The target was the mycothiol-dependent maleylpyruvate isomerase metal-binding domain-containing protein from Glutamicibacter.

Target sequence: MRRIPAHEIWPMVHAERLALIDDLETLDAASWEVPSLCAGWSVHDVAAHLADNARTTFFRLFIAMAKAGFSLDRQNDNGVAEMKASAPEGTLQKLVEVAALRCTPPVPVASRLVEEIAHGEDIRRAVGLQRSYPKKALEPAIRYQAATPQGVGGAKELASKVQLCSQDGTFRLGIGPQIVGSRLELLMLLSGRGEHATGLSGPGMALVRQGA

Starting nanobody (VHH), numbered sequentially along the chain: QVQLVESGGGLVQPGGSLRLSCAASGFTEEEIERSIMGWFRQAPGQGLEAVAAILGSGGSTYYADSVKGRFTISRDNSKNTLYLQMNSLRAEDTAVYYCAAMVFLSDEGPDFRFYWGQGTLVTVSS

A model of the two together, with the target as the first chain:
Amino acid sequence: MRRIPAHEIWPMVHAERLALIDDLETLDAASWEVPSLCAGWSVHDVAAHLADNARTTFFRLFIAMAKAGFSLDRQNDNGVAEMKASAPEGTLQKLVEVAALRCTPPVPVASRLVEEIAHGEDIRRAVGLQRSYPKKALEPAIRYQAATPQGVGGAKELASKVQLCSQDGTFRLGIGPQIVGSRLELLMLLSGRGEHATGLSGPGMALVRQGA
Amino acid sequence: QVQLVESGGGLVQPGGSLRLSCAASGFTEEEIERSIMGWFRQAPGQGLEAVAAILGSGGSTYYADSVKGRFTISRDNSKNTLYLQMNSLRAEDTAVYYCAAMVFLSDEGPDFRFYWGQGTLVTVSS
């Protein structure tokens, strides 16, 4: 059953935004410029991307995609350039300003959880920080990515061929050879960060290596 | 096979009016309701500028600051036609105007298709 209403998801999105702001406040200026797990983006770039995501609406997406020539990567880079201040303090202030927004493109609000958690990990792992995410936030994010085609950032194609299982046995999704791991590492696998995911096991991992 | 065909461009004096139309074909009723349609323009030597947009479900609109109060976007879903009423035209409104549509493939996913018209020239000149 996938009937988590948006009014229950938004508080979790806002909690993740605030948690990341708190983590970013602990970083020195040099840490902001280290490479993130997101190829081609520093920690600073990922923070700016999240600020841009938080303000994205139907009309902004329409305009941004037209200008980017329908490249999601170019749209993301343009958003980073727009929201990235010259210094980390400026970009952090923009994150604070957008933290309470409920803007979303015309997709399920669970997509906003995916952005916050996956990009939160792109920053946290790059600078040696850790966060325990609530199961009730991770599960809708996993379900969203399992239903989202790879071409737009998910892993529907893989998820259709495997059963995803939490290590504690309390979460299962799909039918097929099992992939077992923590909910966070399952989400990272489904979000194109499989090379950074750890502790995954099971016969379904063979399908990950066949990849493509 | 979706097509967008613009019409209504031409030469007009400053302060004048034009109405652009964009005839849309090949959409289902559900695709219309899941769409955003709008107008973009490109003046010689300039980048693409968003002018106005409207949700297929109706009601919500967007206007660039440069055209607010002068331009009105509307659509007639029974004719699958998008309109741009342009009043109080200025020389800087001279451009090729393009109709565009972004159509979402379901309520639950981020998949969409984006369609362009071929453009219609608007010239505002004495």

All structures and binding outcomes here were predicted by computation, not measured.

## Design 1: positions 61, 62, 100 and 108

When T61->F, Y62->L, A100->M and E108->Q were made together, the binder was predicted to bind worse than the starting design, which remained the current lead. Binder Y62 in CDR2 had rested against target F59 and I63, and binder A100 in CDR3 against target F62. The variant could not be placed reliably on the target, and no single change could be blamed.

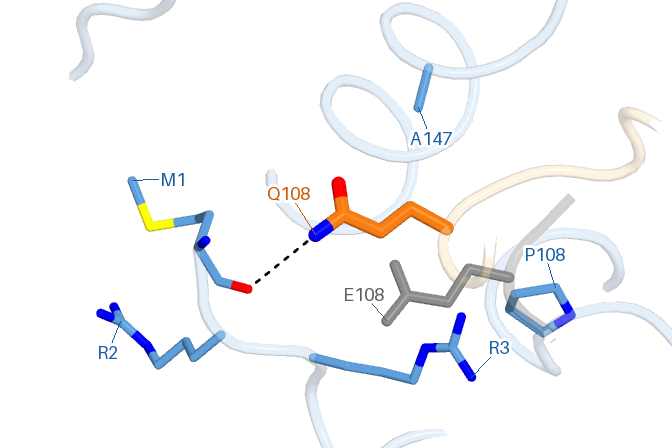
E108->Q is shown near target R3, P108 and A147, with the old side chain gray, the new one orange and target residues blue. In every panel, a dashed line is a polar contact in that particular model; the text counts only contacts that most of the models share.

## Design 2: position 109

The predicted affinity of the G109->Y variant came out far ahead, making it the current lead. This CDR3 glycine had only grazed target V107 and P108, whereas tyrosine lay against target T148, P149 and V152. Binder M102 and F104 also gained contact with target F58. The ring probably covered a loop surface that glycine, having no side chain, left exposed.

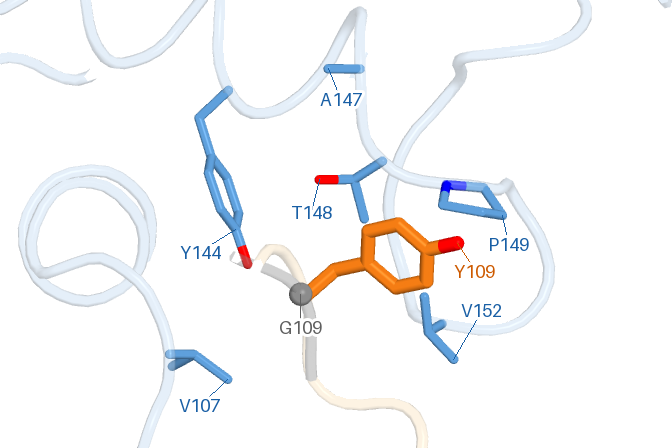
G109->Y is shown with target T148, P149 and V152.

## Design 3: leucine at 102

In the model, M102->L appeared to leave the binder much worse at binding, and it was discarded. The CDR3 methionine had spanned target F58, L61, F62 and M65, a hydrophobic helical face. Leucine reached only L61 and F62, suggesting that a shorter, branched side chain could not cover this patch despite being similarly nonpolar.

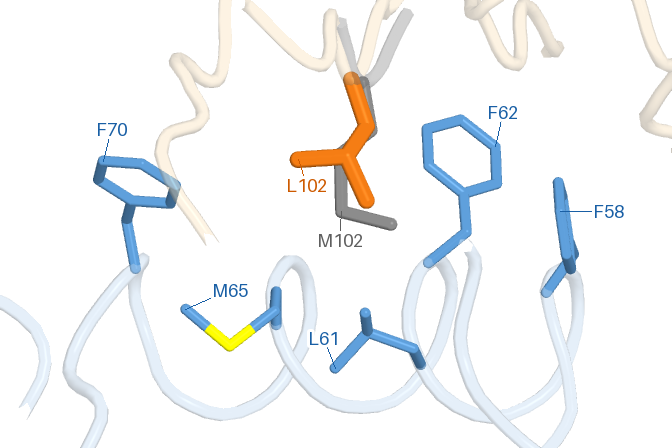
M102->L is shown with target F58, L61, F62 and M65.

## Design 4: tyrosine at 102

The computed effect of M102->Y was to reduce binding, so methionine stayed. Tyrosine touched the same target residues, while binder F104 lost target L61 and binder E108 gained a salt bridge to target R3. These contacts did not clearly explain the loss, although a rigid ring may have fitted less comfortably than flexible methionine.

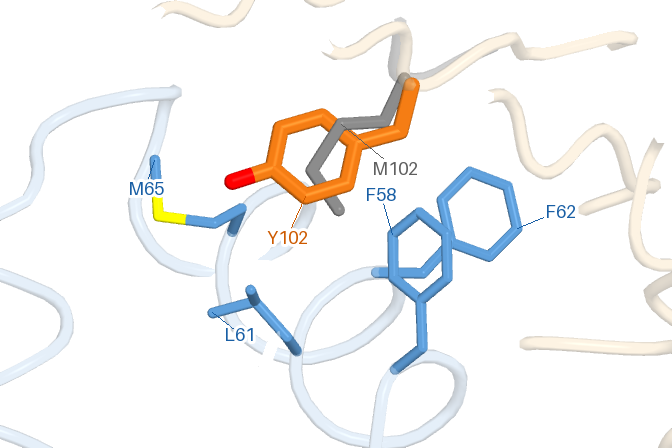
M102->Y is shown with target F58, L61, F62 and M65.

## Design 5: positions 60, 100, 107 and 113

Carrying S60->V, A100->M, D107->G and R113->V, the binder was expected to be far weaker than the current lead, and it was set aside. Binder M100 reached beyond target F62 to M65 and F70, and the backbone hydrogen bonding of binder residue 107 moved from target R3 to E115 and R193. The whole binder shifted, separating its F40, L55 and M102 from target I63, F59 and F58, respectively. The new contacts apparently did not repay this disturbance.

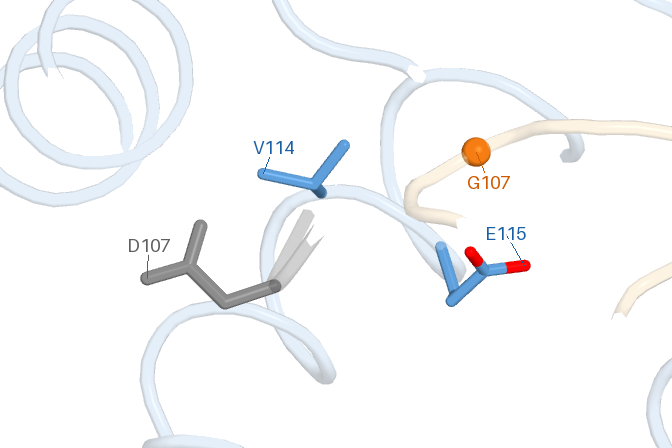
D107->G is shown near target V114 and E115, with the old binder laid onto the new pose.

## Design 6: positions 100, 107, 113 and 114

The prediction for A100->P, D107->N, R113->L and F114->E placed the design far below the current lead, which was retained. No dependable complex emerged. Proline may have distorted the base of CDR3, or glutamate may have brought charge against target F62, M65, A66 and F70, where binder F114 had lain. These effects could not be separated.

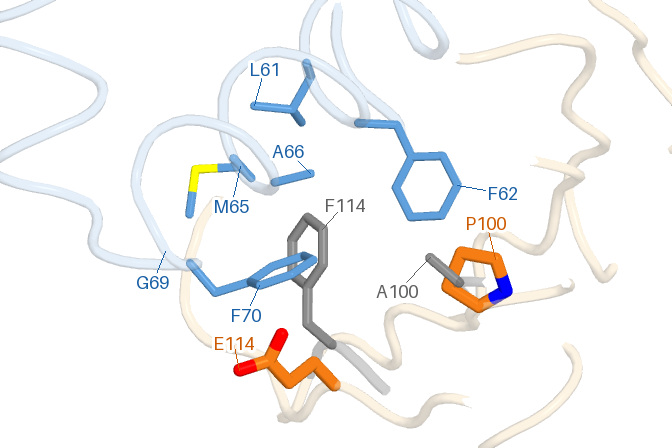
F114->E and A100->P are shown with target F62, M65, A66 and F70.

## Design 7: position 114

When F114->G was made, the binder was predicted to bind better, and it became the current lead. Glycine gave up the ring's contacts with target F62, M65 and A66 and only brushed F70. However, binder M102 now reached target F70, and binder E108 formed a salt bridge to target R3 and a backbone hydrogen bond to target Y144. Removing the ring may have let CDR3 settle more favorably, so a side chain with extensive contacts was not necessarily an asset.

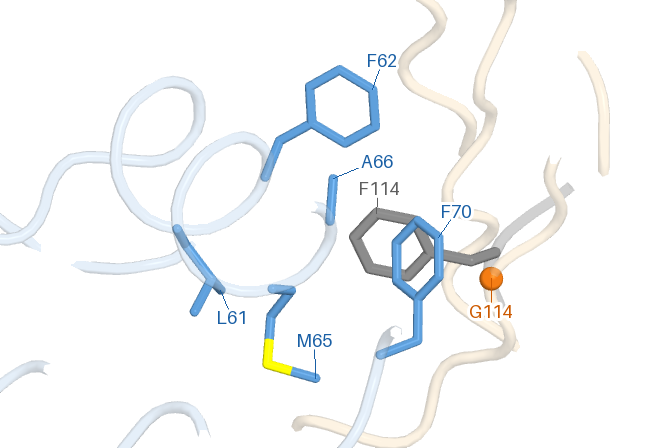
F114->G is shown with target F62, M65, A66 and F70.

## Design 8: glycine at 109

The modeled affinity of the Y109->G reversion came out behind the current lead. Close contact between this position and target T148, P149 and V152 disappeared, and binder M102 lost target F58. This mirrored design 2 and supported the value of the tyrosine, which was kept.

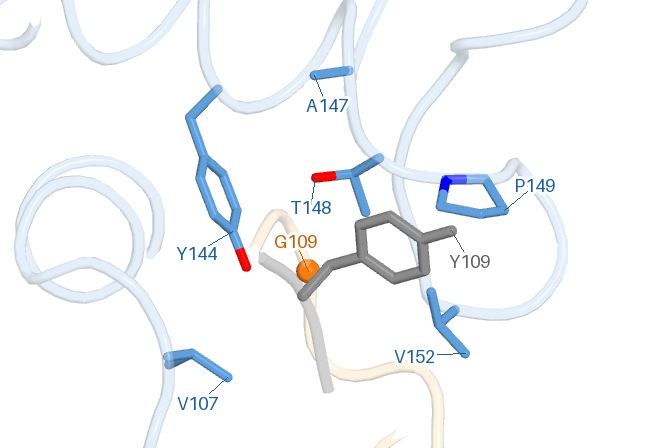
Y109->G is shown with target T148, P149 and V152.

## Design 9: leucine at 108

In the model, E108->L left the binder about as good at binding as before, and the current lead stood. Leucine lost the salt bridge to target R3 but kept the backbone hydrogen bond to target Y144. The charge pair seemed to contribute little, as often happens when water competes for both partners.

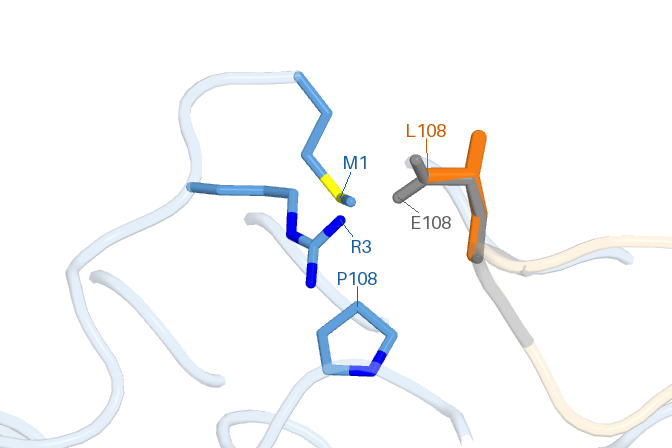
E108->L is shown with target M1, R3 and P108.

## Design 10: positions 107, 108, 110 and 112

The computed effect of D107->E, E108->L, P110->F and F112->L was to improve binding, and all four changes entered the current lead. Binder P110 had leaned only on target V107. Phenylalanine added target L61, L72 and P105, along with a backbone hydrogen bond to target Y144. Binder Y109 also gained target Y144, and binder F104 regained target L61.

Binder E107, L108 and L112 made only glancing contacts. Filling a hydrophobic hollow with F110 was therefore a plausible explanation, but no design tested that change alone.

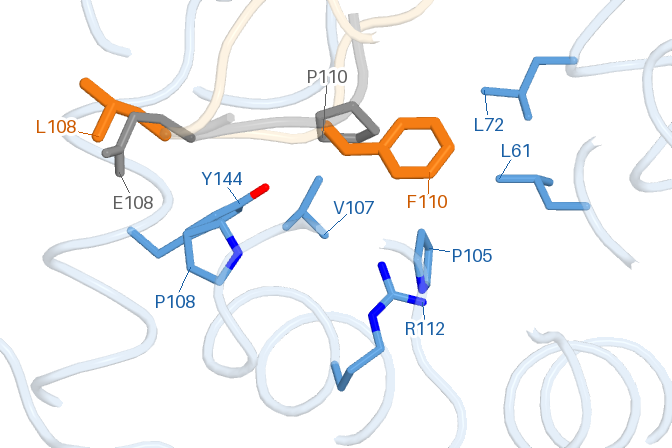
P110->F and E108->L are shown with target L61, L72, P105, V107 and Y144.

## Design 11: aspartate at 109

Carrying Y109->D, the binder was expected to be much weaker, and the change was rejected. Tyrosine had covered target Y144, T148, P149 and V152, of which aspartate kept only V152. The backbone hydrogen bond to target Y144 also passed from binder F110 to L108. A short, charged side chain probably suited this uncharged surface poorly.

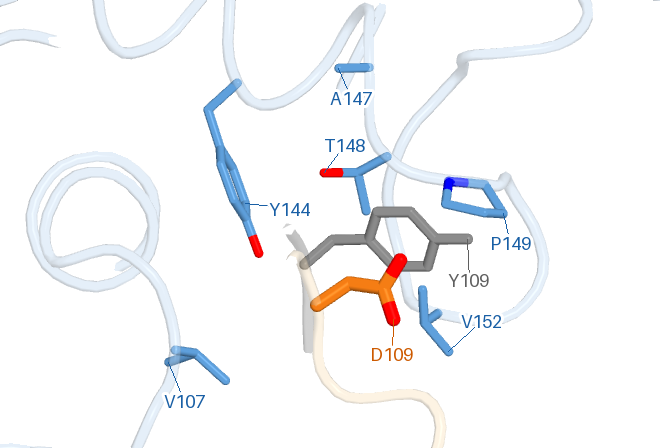
Y109->D is shown with target Y144, T148, P149 and V152.

## Design 12: histidine at 109

The prediction for Y109->H placed it below the current lead, so tyrosine stayed. Histidine held target T148 and P149 but lost Y144 and V152, and the backbone hydrogen bond moved as in design 11. The penalty was milder than with aspartate, suggesting that a smaller, more polar ring could do part of tyrosine's job.

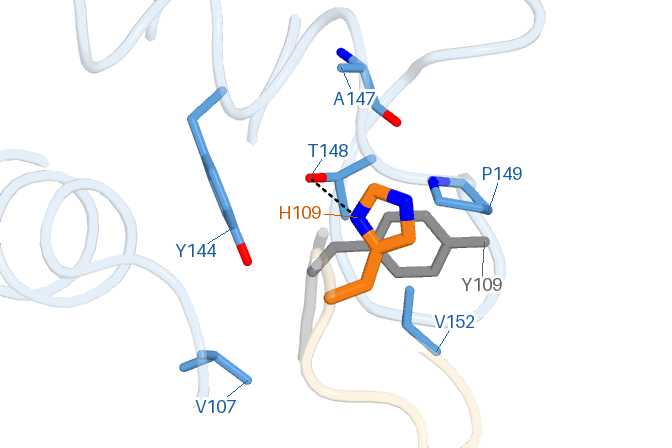
Y109->H is shown with target Y144, T148, P149 and V152.

## Design 13: positions 36, 38, 104 and 109

When I36->N, G38->R, F104->M and Y109->F were combined, binding was predicted to be far worse, and none was kept. The model found no trustworthy arrangement. In CDR1, binder I36 had nestled against target F58, F59 and F62, and binder G38 had lain just beside that F62. Polar or charged replacements may have been unwelcome among these rings, but the CDR3 changes could also have contributed.

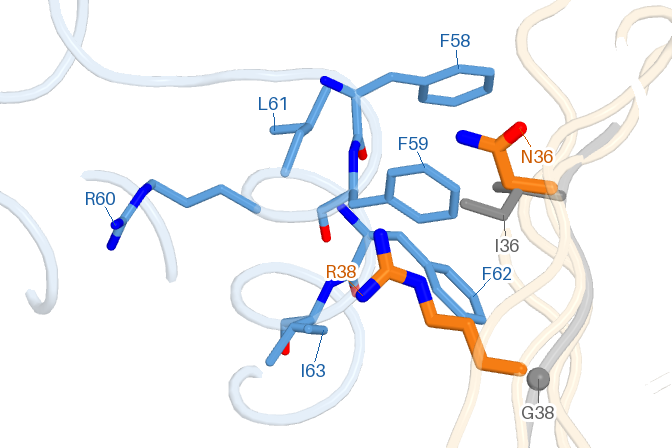
I36->N and G38->R are shown near target F58, F59 and F62, with the variant laid onto the earlier design's pose.

## Design 14: position 38

The computed affinity of the G38->W variant came out far behind, and glycine was retained. Glycine had scarcely touched target F62, yet tryptophan gave no reliable complex. Together with design 13, this suggested that the position had little room for a large side chain.

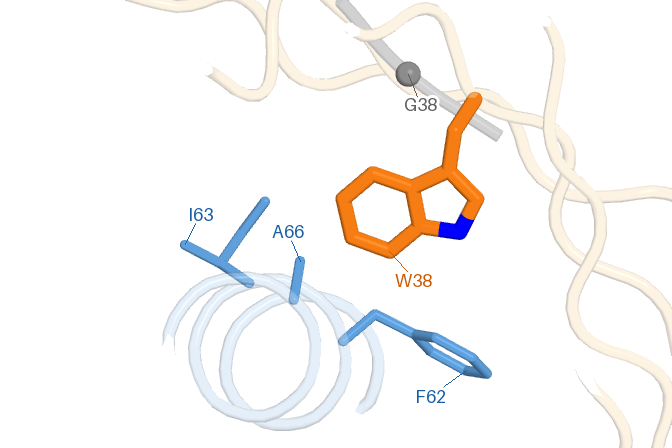
G38->W is shown with target F62, I63 and A66.

## Design 15: position 37

In the model, M37->T appeared to leave binding essentially unchanged, and it was not adopted. Both residues merely skimmed target F62. Binder F104 and F110 lost contact with target V107, and F110 with target L61 as well, so the contacts alone did not account for the even result.

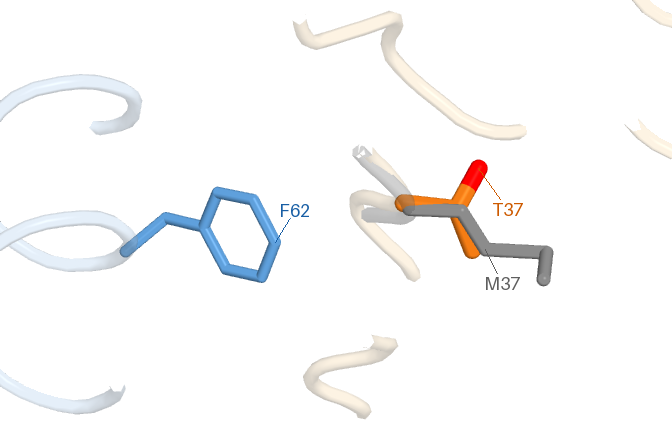
M37->T is shown with target F62.

## Design 16: positions 35, 55, 100 and 108

The predicted effect of S35->L, L55->I, A100->F and L108->F was to reduce binding sharply, leaving the current lead in place. Binder I55 kept target F58 and F59, and binder F100 added target A66 and F70. Meanwhile, binder I36, M102 and F104 lost target F59, F58 and V107, respectively. Bulk at position 100 may have wedged the surfaces apart, although that change was never isolated.

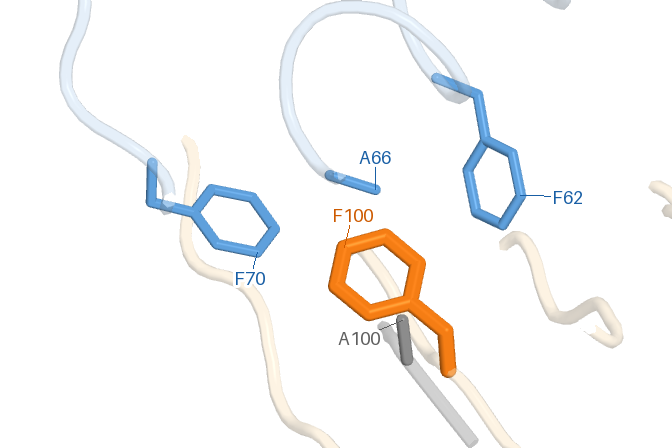
A100->F is shown with target F62, A66 and F70.

## Design 17: glutamate at 108

Carrying L108->E, the binder was expected to bind much like the current lead, which kept its leucine. Glutamate replaced light contact with target P108 and Y144 with a salt bridge to target R3. As in design 9, that bridge brought no evident advantage.

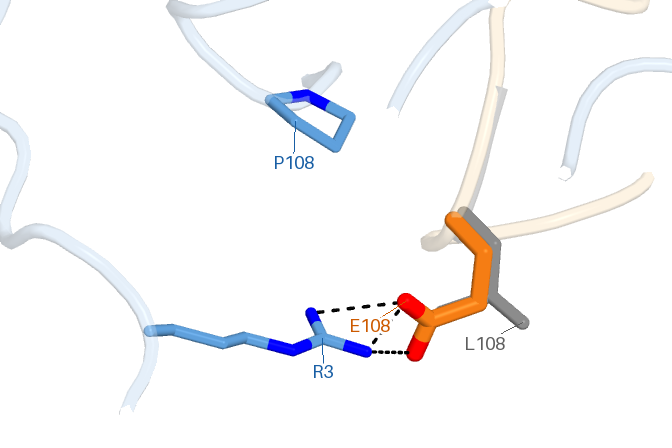
L108->E is shown with target R3 and P108.

## The final design

The best overall was design 10, which was predicted to bind far better than the start and had a confidently modeled interface. It carried D107->E, E108->L, G109->Y, P110->F, F112->L and F114->G, all in CDR3.

Final sequence: QVQLVESGGGLVQPGGSLRLSCAASGFTEEEIERSIMGWFRQAPGQGLEAVAAILGSGGSTYYADSVKGRFTISRDNSKNTLYLQMNSLRAEDTAVYYCAAMVFLSELYFDLRGYWGQGTLVTVSS

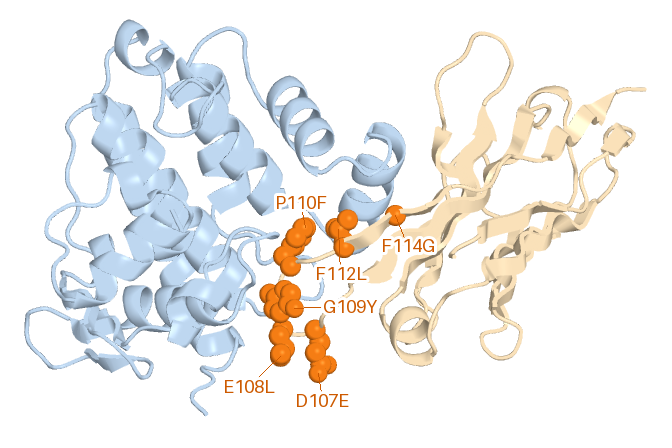
The final complex is shown with the target pale blue, the binder pale orange and the side chains that differ from the start as orange spheres.

The predictions favored broad hydrophobic coverage of the target from F58 to F70. Binder I36, A53, L55 and Y62 supplied part of it, together with framework residues such as F40 and W116. At binder position 102, long, flexible methionine did better than leucine or tyrosine.

Aromatic residues in CDR3 extended the interface. Binder F104 and F110 bridged target L61 and the loop around P105 and V107, while binder Y109 covered target Y144, T148, P149 and V152. The evidence was clearest for that tyrosine, which outperformed glycine, histidine and aspartate. Binder position 108 accepted either glutamate or leucine.

Elsewhere on the binder, the predictions favored small residues: glycine at 38 and 114 and, less certainly, alanine at 100. They argued against adding bulk at those positions, shortening the side chain at 102, or replacing the ring at 109 with something small or charged.